The target is outer dynein arm-docking complex subunit 4-like isoform X1, from Pleuronectoidei.

Target sequence: MSSDEDCEGQRFCNLLTTGTQLYLKGEDEKAVENFTAALALNPDEKNRLVCRSRCYMRMGQFEKALRDAEASLKDDKTFCEGLYQKAEALFYMGELEYALMYYHRGHKLRPQMKDFKLGILKAQKDIINCINTGKTRSLSSTAV

Starting minibinder: MSRRRRRRERRRLRRQRRAVRRALREEARALRAAGVDPEERNEELLELLDEKMKPVYDVFWALEDEEDE

Predicted complex (target, then binder):
Amino acid sequence: MSSDEDCEGQRFCNLLTTGTQLYLKGEDEKAVENFTAALALNPDEKNRLVCRSRCYMRMGQFEKALRDAEASLKDDKTFCEGLYQKAEALFYMGELEYALMYYHRGHKLRPQMKDFKLGILKAQKDIINCINTGKTRSLSSTAV
Amino acid sequence: MSRRRRRRERRRLRRQRRAVRRALREEARALRAAGVDPEERNEELLELLDEKMKPVYDVFWALEDEEDE
Repeated sequence: MSSDEDCEGQRFCNLLTTGTQLYLKGEDEKAVENFTAALALNPDEKNRLVCRSRCYMRMGQFEKALRDAEASLKDDKTFCEGLYQKAEALFYMGELEYALMYYHRGHKLRPQMKDFKLGILKAQKDIINCINTGKTRSLSSTAV
Repeated sequence: MSRRRRRRERRRLRRQRRAVRRALREEARALRAAGVDPEERNEELLELLDEKMKPVYDVFWALEDEEDE
């Protein structure tokens, strides 16, 4: 008999710890499995949604990262870690102005969190770079 | 109704985004034609971006200060 199997809270904590260690080792897929199992125990646990979002970001799965970030904001629109993940996902998806709006909101809510200010600066820089290079998104798919 | 409201707001945001980028492109061309060096051009474009994005924030996040209450 194991105290981990007898306590749902202990299983949840073990999944968090293992998921975090896997994330730090670069094992993003296995980290996602651990955070997904943790979310099965506590489906609206917003910090695990942010953790899984970070894994998806590193895997280049920005739409899934965005989905988890949005879910983390479902019950608390001012959850700054969720706002940051949403802005990050939008930024890497190329939605620079939307990313800028979410970085700005997070910065307004939590000025001490430097990540938002840095996000504002990088989104502004990328918008200006798009203007200077004349690059625009293709209007049609080239694949069939 | 709420679905129609959300769709109308998304169209407004897209138009505002396009307008912001258009204003920046026009200013960039004017600054280049005037011989402004690239670093100074970027500073001017950044100031214009901030100016143009302020109403977009107001439309989208209009009661930010009141939402904290």

Every structure and outcome here reflects a computed view of the interface, not a laboratory measurement.

## Mutant 1: D68→V

Following D68→V, the binder is predicted to bind about as strongly as the starting design, which remains the baseline. Neither aspartate nor valine holds a steady target contact from this end of helix 2.

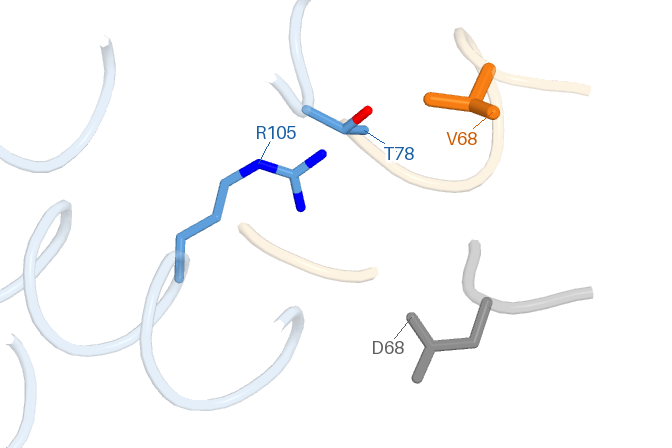
D68→V near target T78 and R105, with the old binder overlaid on the new pose (old side chain gray, new orange, target residues blue). In every panel, a dashed line is a polar contact in that particular model; the text counts only contacts that most of the models share.

## Mutant 2: R21→A, L49→V, D65→R, D68→K

Against the baseline, this mutant ranks far lower for predicted binding. Binder R21, on helix 1, ordinarily forms a salt bridge with target E97 and touches I131, while binder L49, on helix 2, meets target Q124 and I127. Binder D65 and D68 have no steady partners. The mutant cannot be placed reliably, and this comparison cannot single out an edit.

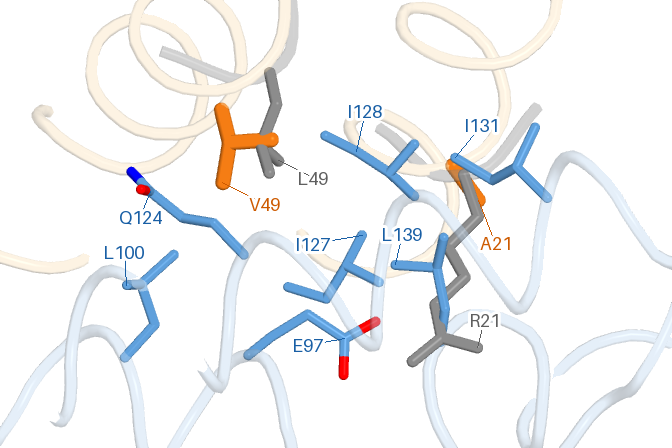
L49→V and R21→A near target E97, Q124, I127 and I131.

## Mutant 3: L49→V

With L49→V alone, the binder is expected to bind far less tightly. Again no reliable pose emerges, so this edit could account for the previous loss. Valine is shorter and less suited to helices than leucine, and may fail to reach target Q124 and I127.

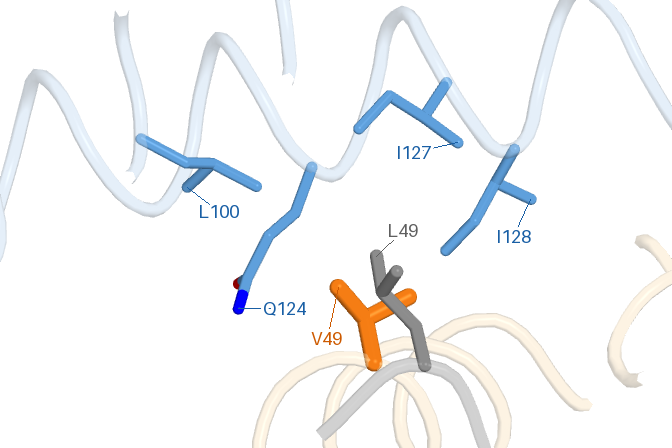
L49→V near target L100, Q124, I127 and I128.

## Mutant 4: D65→E

The computed outcome of D65→E is essentially no change, and the baseline stays. The edit lengthens an acidic side chain on helix 2, but neither version finds a steady target partner.

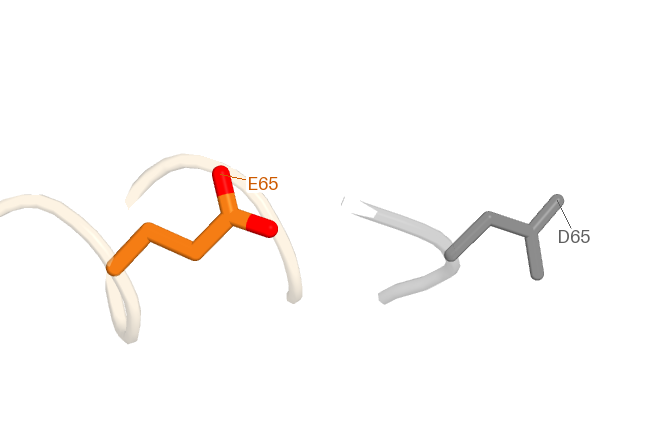
D65→E, with the old binder overlaid on the new pose and no target residue close enough to draw.

## Mutant 5: R32→V, F60→Y, W61→L, E67→S

The model suggests that these edits leave affinity lower than before. On helix 2, Y60 keeps the contacts with target M101 and Y102 and adds a hydrogen bond to Y102, while L61 retains target R105 but loses Y102. Helix 1 position 32 stops grazing target N132, and binder S67 just brushes target K77. Losing the tryptophan ring is a plausible cause, but is not isolated here.

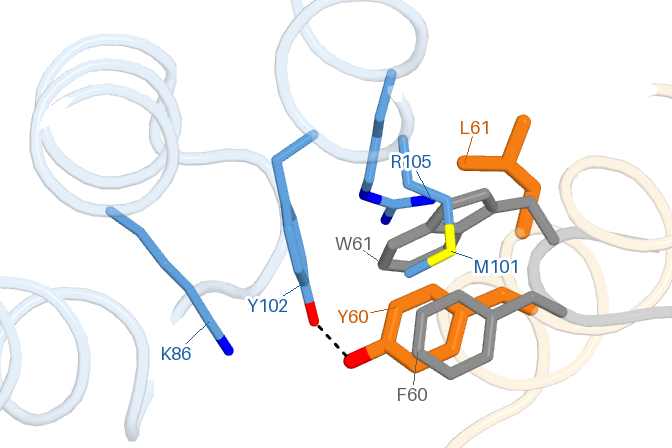
F60→Y and W61→L near target K86, M101, Y102 and R105.

## Mutant 6: R25→E

Within helix 1, R25→E greatly decreases predicted affinity. Both side chains lie against target I131. Elsewhere, binder N42 loses its packing with target I128, though other contacts form. The contacts do not readily explain so large a loss, and the reversed charge may be responsible.

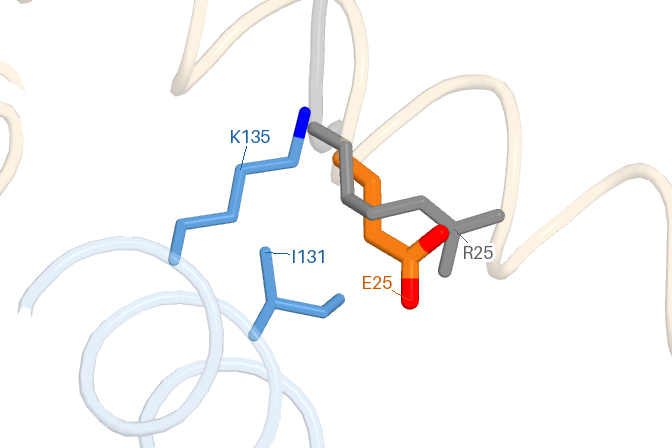
R25→E near target I131 and K135.

## Mutant 7: W61→F

Following W61→F, predicted binding is about as strong as before, so W61 stays. Phenylalanine preserves the contacts with target Y102 and R105 and also reaches M101. A smaller aromatic ring apparently suffices.

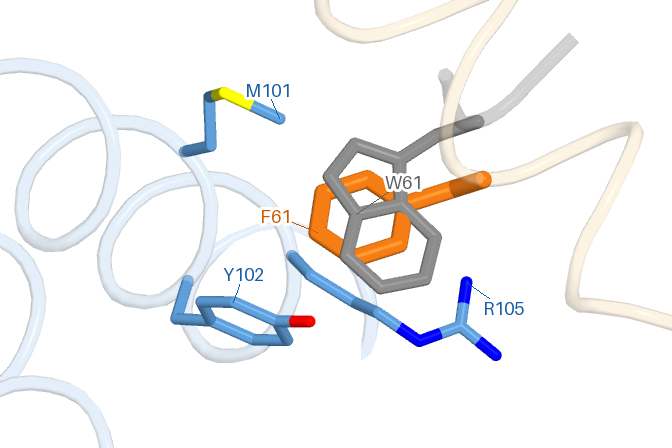
W61→F near target M101, Y102 and R105.

## Mutant 8: D65→Y

The D65→Y mutant ranks about level with the baseline for predicted binding and is not kept. Unlike aspartate, tyrosine rests against target R105, but an added contact need not improve an interface.

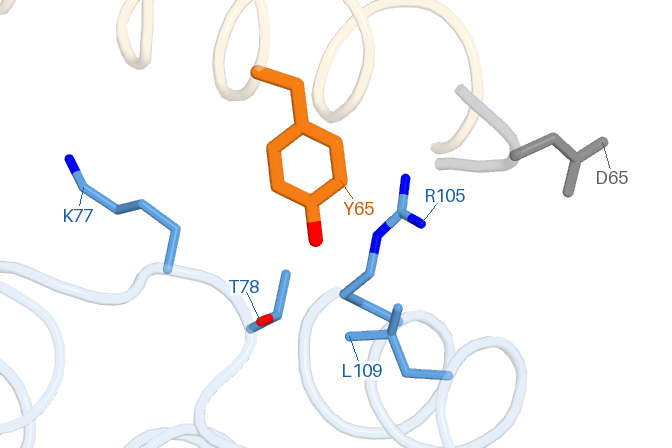
D65→Y near target K77, T78, R105 and L109, with the old binder overlaid on the new pose.

## Mutant 9: N42→V

After N42→V, the binder is expected to bind less tightly. On helix 2, asparagine sits against target I128 and hydrogen bonds to N132. Valine only grazes both, and its side chain cannot hydrogen bond, which probably outweighs the contacts gained nearby.

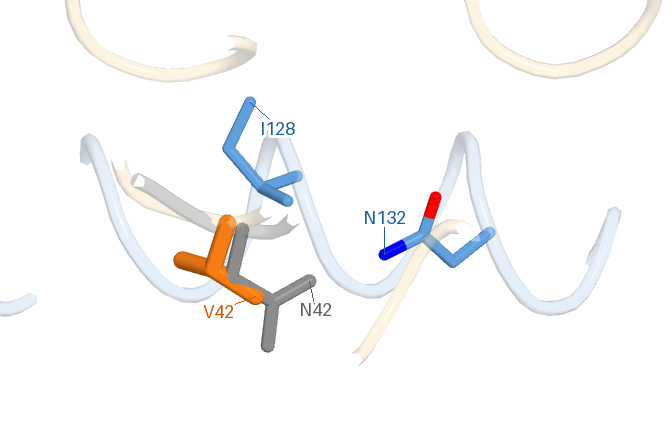
N42→V near target I128 and N132.

## Mutant 10: L45→P

The modelled outcome of L45→P is a large loss of binding. Leucine contacts target I128, whereas the mutant has no dependable pose. Proline lacks a backbone amide hydrogen and likely distorts helix 2, besides removing leucine's packing.

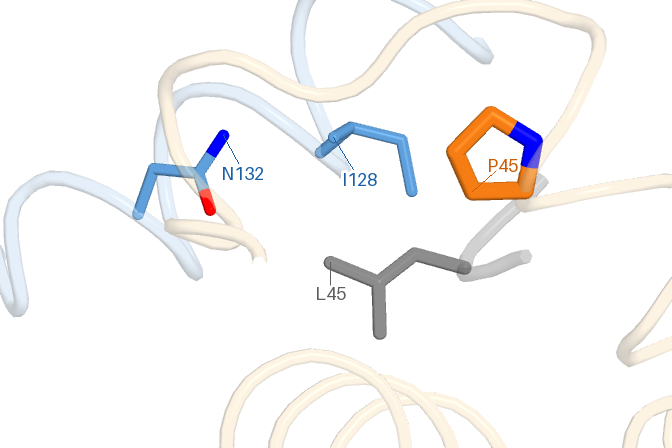
L45→P near target I128 and N132, with the mutant overlaid on the earlier pose.

## Mutant 11: Y57→S

The model suggests that Y57→S leaves affinity higher, making this the new baseline. Tyrosine on helix 2 touches target L100, M101 and H104, while serine keeps only M101. However, binder M53 and W61 now reach target M101, and binder R17 gains a salt bridge with target E97. Replacing tyrosine may let these residues settle better.

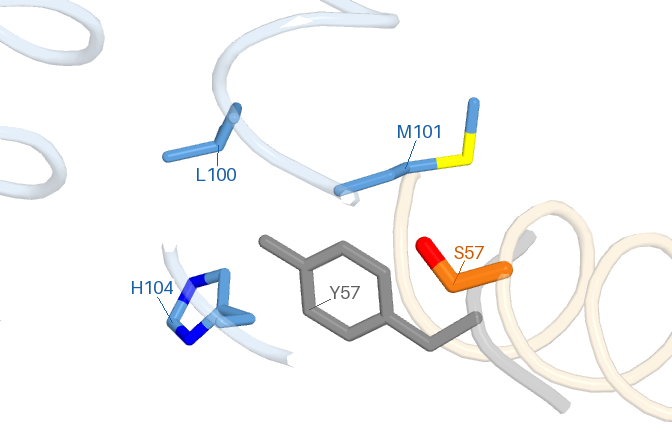
Y57→S near target L100, M101 and H104.

## Mutant 12: W61→L

Within this baseline, W61→L sharply decreases predicted affinity. Tryptophan spans target M101, Y102 and R105, but leucine holds only R105, and binder R17 loses its bridge to target E97. With these neighbors, leucine seems too small to cover the patch.

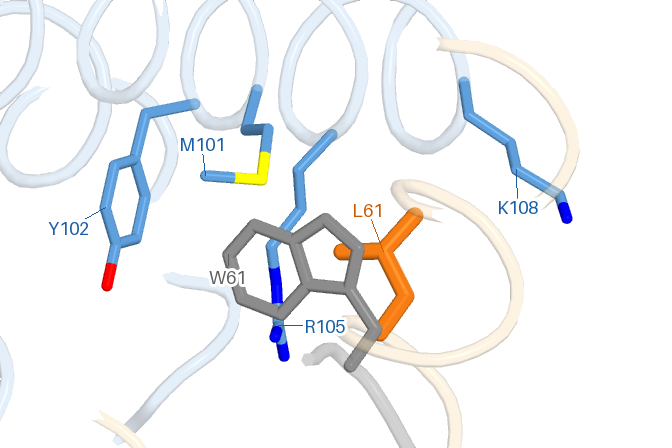
W61→L near target M101, Y102, R105 and K108.

## Mutant 13: L13→F

Following L13→F, the binder is predicted to bind more strongly, and the edit joins the baseline. Leucine on helix 1 only skims target Y98, whereas phenylalanine lies against E97, Y98 and M101. The broader ring appears to more than offset losing the bridge between binder R17 and target E97.

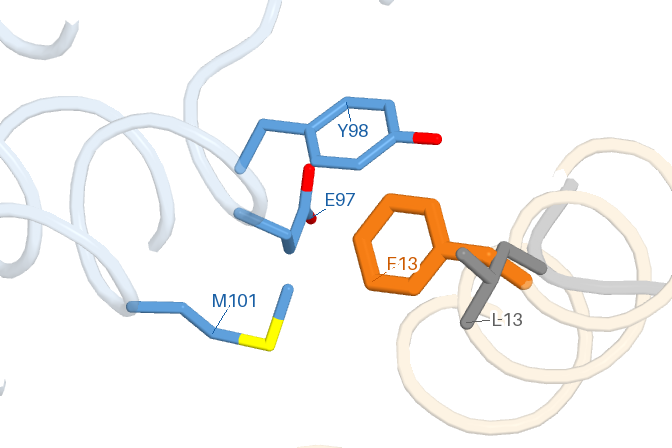
L13→F near target E97, Y98 and M101.

## Mutant 14: F60→L

Against the baseline, F60→L ranks far lower for predicted binding. Leucine keeps target M101 and Y102 but loses Y98, and binder D50 loses its hydrogen bond to target Q124. New polar contacts from binder E64 and D68 do not compensate, suggesting that a ring's reach matters here.

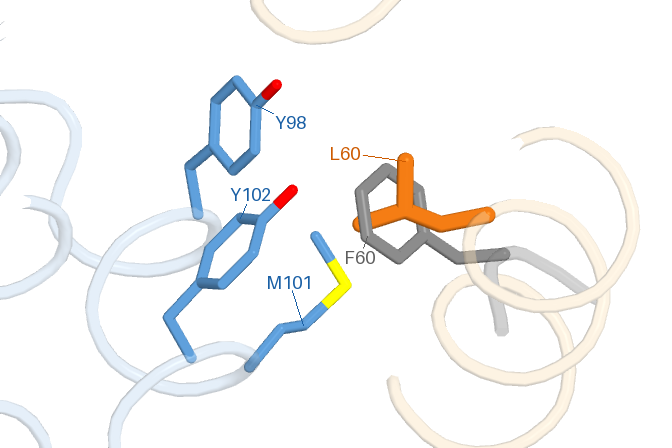
F60→L near target Y98, M101 and Y102.

## Mutant 15: R10→D, S57→F, F60→Y, W61→L

With these edits, the binder is expected to bind more tightly, and all four enter the baseline. On helix 1, D10 hydrogen bonds to target Y98, which arginine only brushes. Binder F57 extends beyond serine's contact with target M101 to E97, L100 and H104. Binder Y60 keeps target Y98 and M101 but releases Y102, while binder E64 gains a hydrogen bond to that tyrosine and a salt bridge with target K86.

Binder L61 now retains all of tryptophan's partners, target M101, Y102 and R105. Its new neighbors may make leucine tolerable, but no single edit can take the credit.

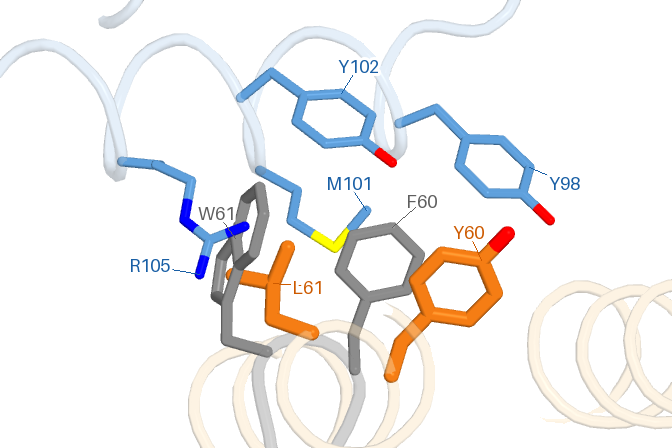
W61→L and F60→Y near target Y98, M101, Y102 and R105.

## Mutant 16: R17→L, N42→L, D50→E, D68→E

The computed outcome of these edits is a large loss of binding. Binder L17 cannot keep arginine's salt bridge with target E95, L42 loses the hydrogen bond to target N132, and E50 loses the one to target Q124. Binder E68 still pairs with target K77. The missing polar links probably contribute, though their effects cannot be separated.

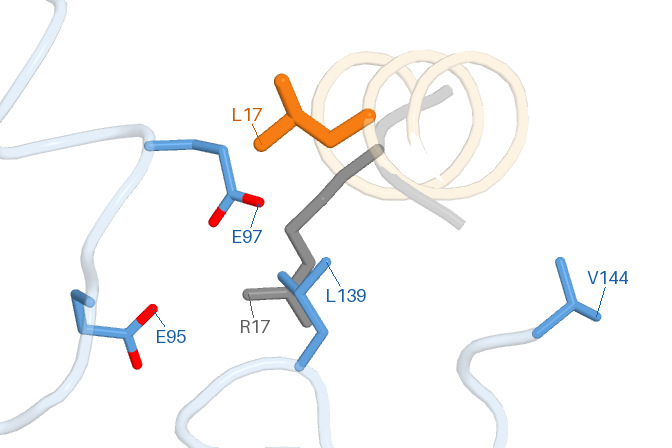
R17→L near target E95, E97, L139 and V144.

## Mutant 17: R21→V

The model suggests that R21→V leaves affinity about where it is, so R21 stays. Valine gives up the salt bridge with target E97 and a hydrogen bond to the target T136 backbone, but still touches I131. Packing may be this position's main contribution.

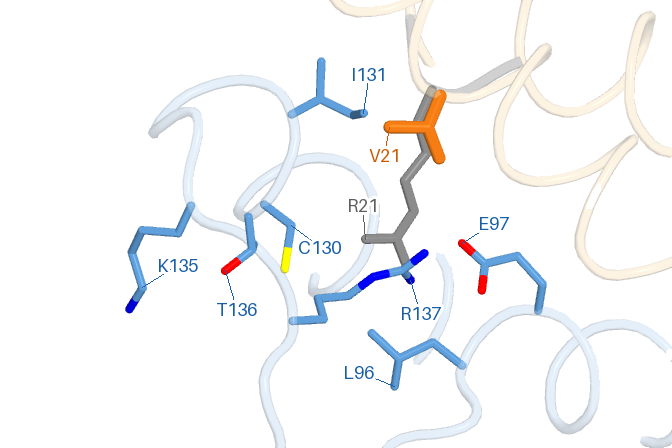
R21→V near target E97, I131 and T136.

## What this target wants

The best design carries R10→D, L13→F, Y57→F (by way of serine), F60→Y and W61→L, and is predicted to bind far better than the start.

Final sequence: MSRRRRRREDRRFRRQRRAVRRALREEARALRAAGVDPEERNEELLELLDEKMKPVFDVYLALEDEEDE

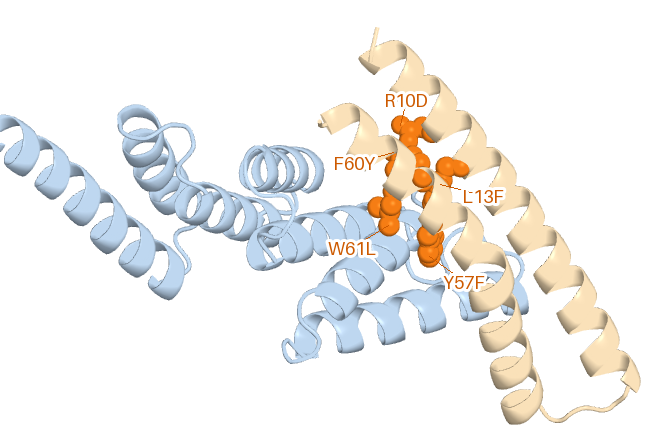
The final complex, with the target pale blue, the binder pale orange and side chains that differ from the start as orange spheres.

The predictions favor broad packing around target Y98, M101 and Y102, with phenylalanine at binder position 13 and an aromatic ring rather than leucine at 60. Binder positions 57 and 61 are best chosen with their neighbors. Serine improves on tyrosine at 57, yet phenylalanine appears there in the best combination. Position 61 accepts tryptophan or phenylalanine, while leucine fares well only in that combination.

Along target Q124 to N132, the predictions favor leucine at binder positions 45 and 49 and a hydrogen-bonding asparagine at 42. Binder position 21 accepts arginine or valine against target I131. Keeping binder R17 and D50 paired with target E95 and Q124 looks prudent, although neither is tested alone. Single edits at binder positions 65 and 68 make little difference. The predictions disfavor valine at binder position 42 or 49, proline at 45 and glutamate at 25.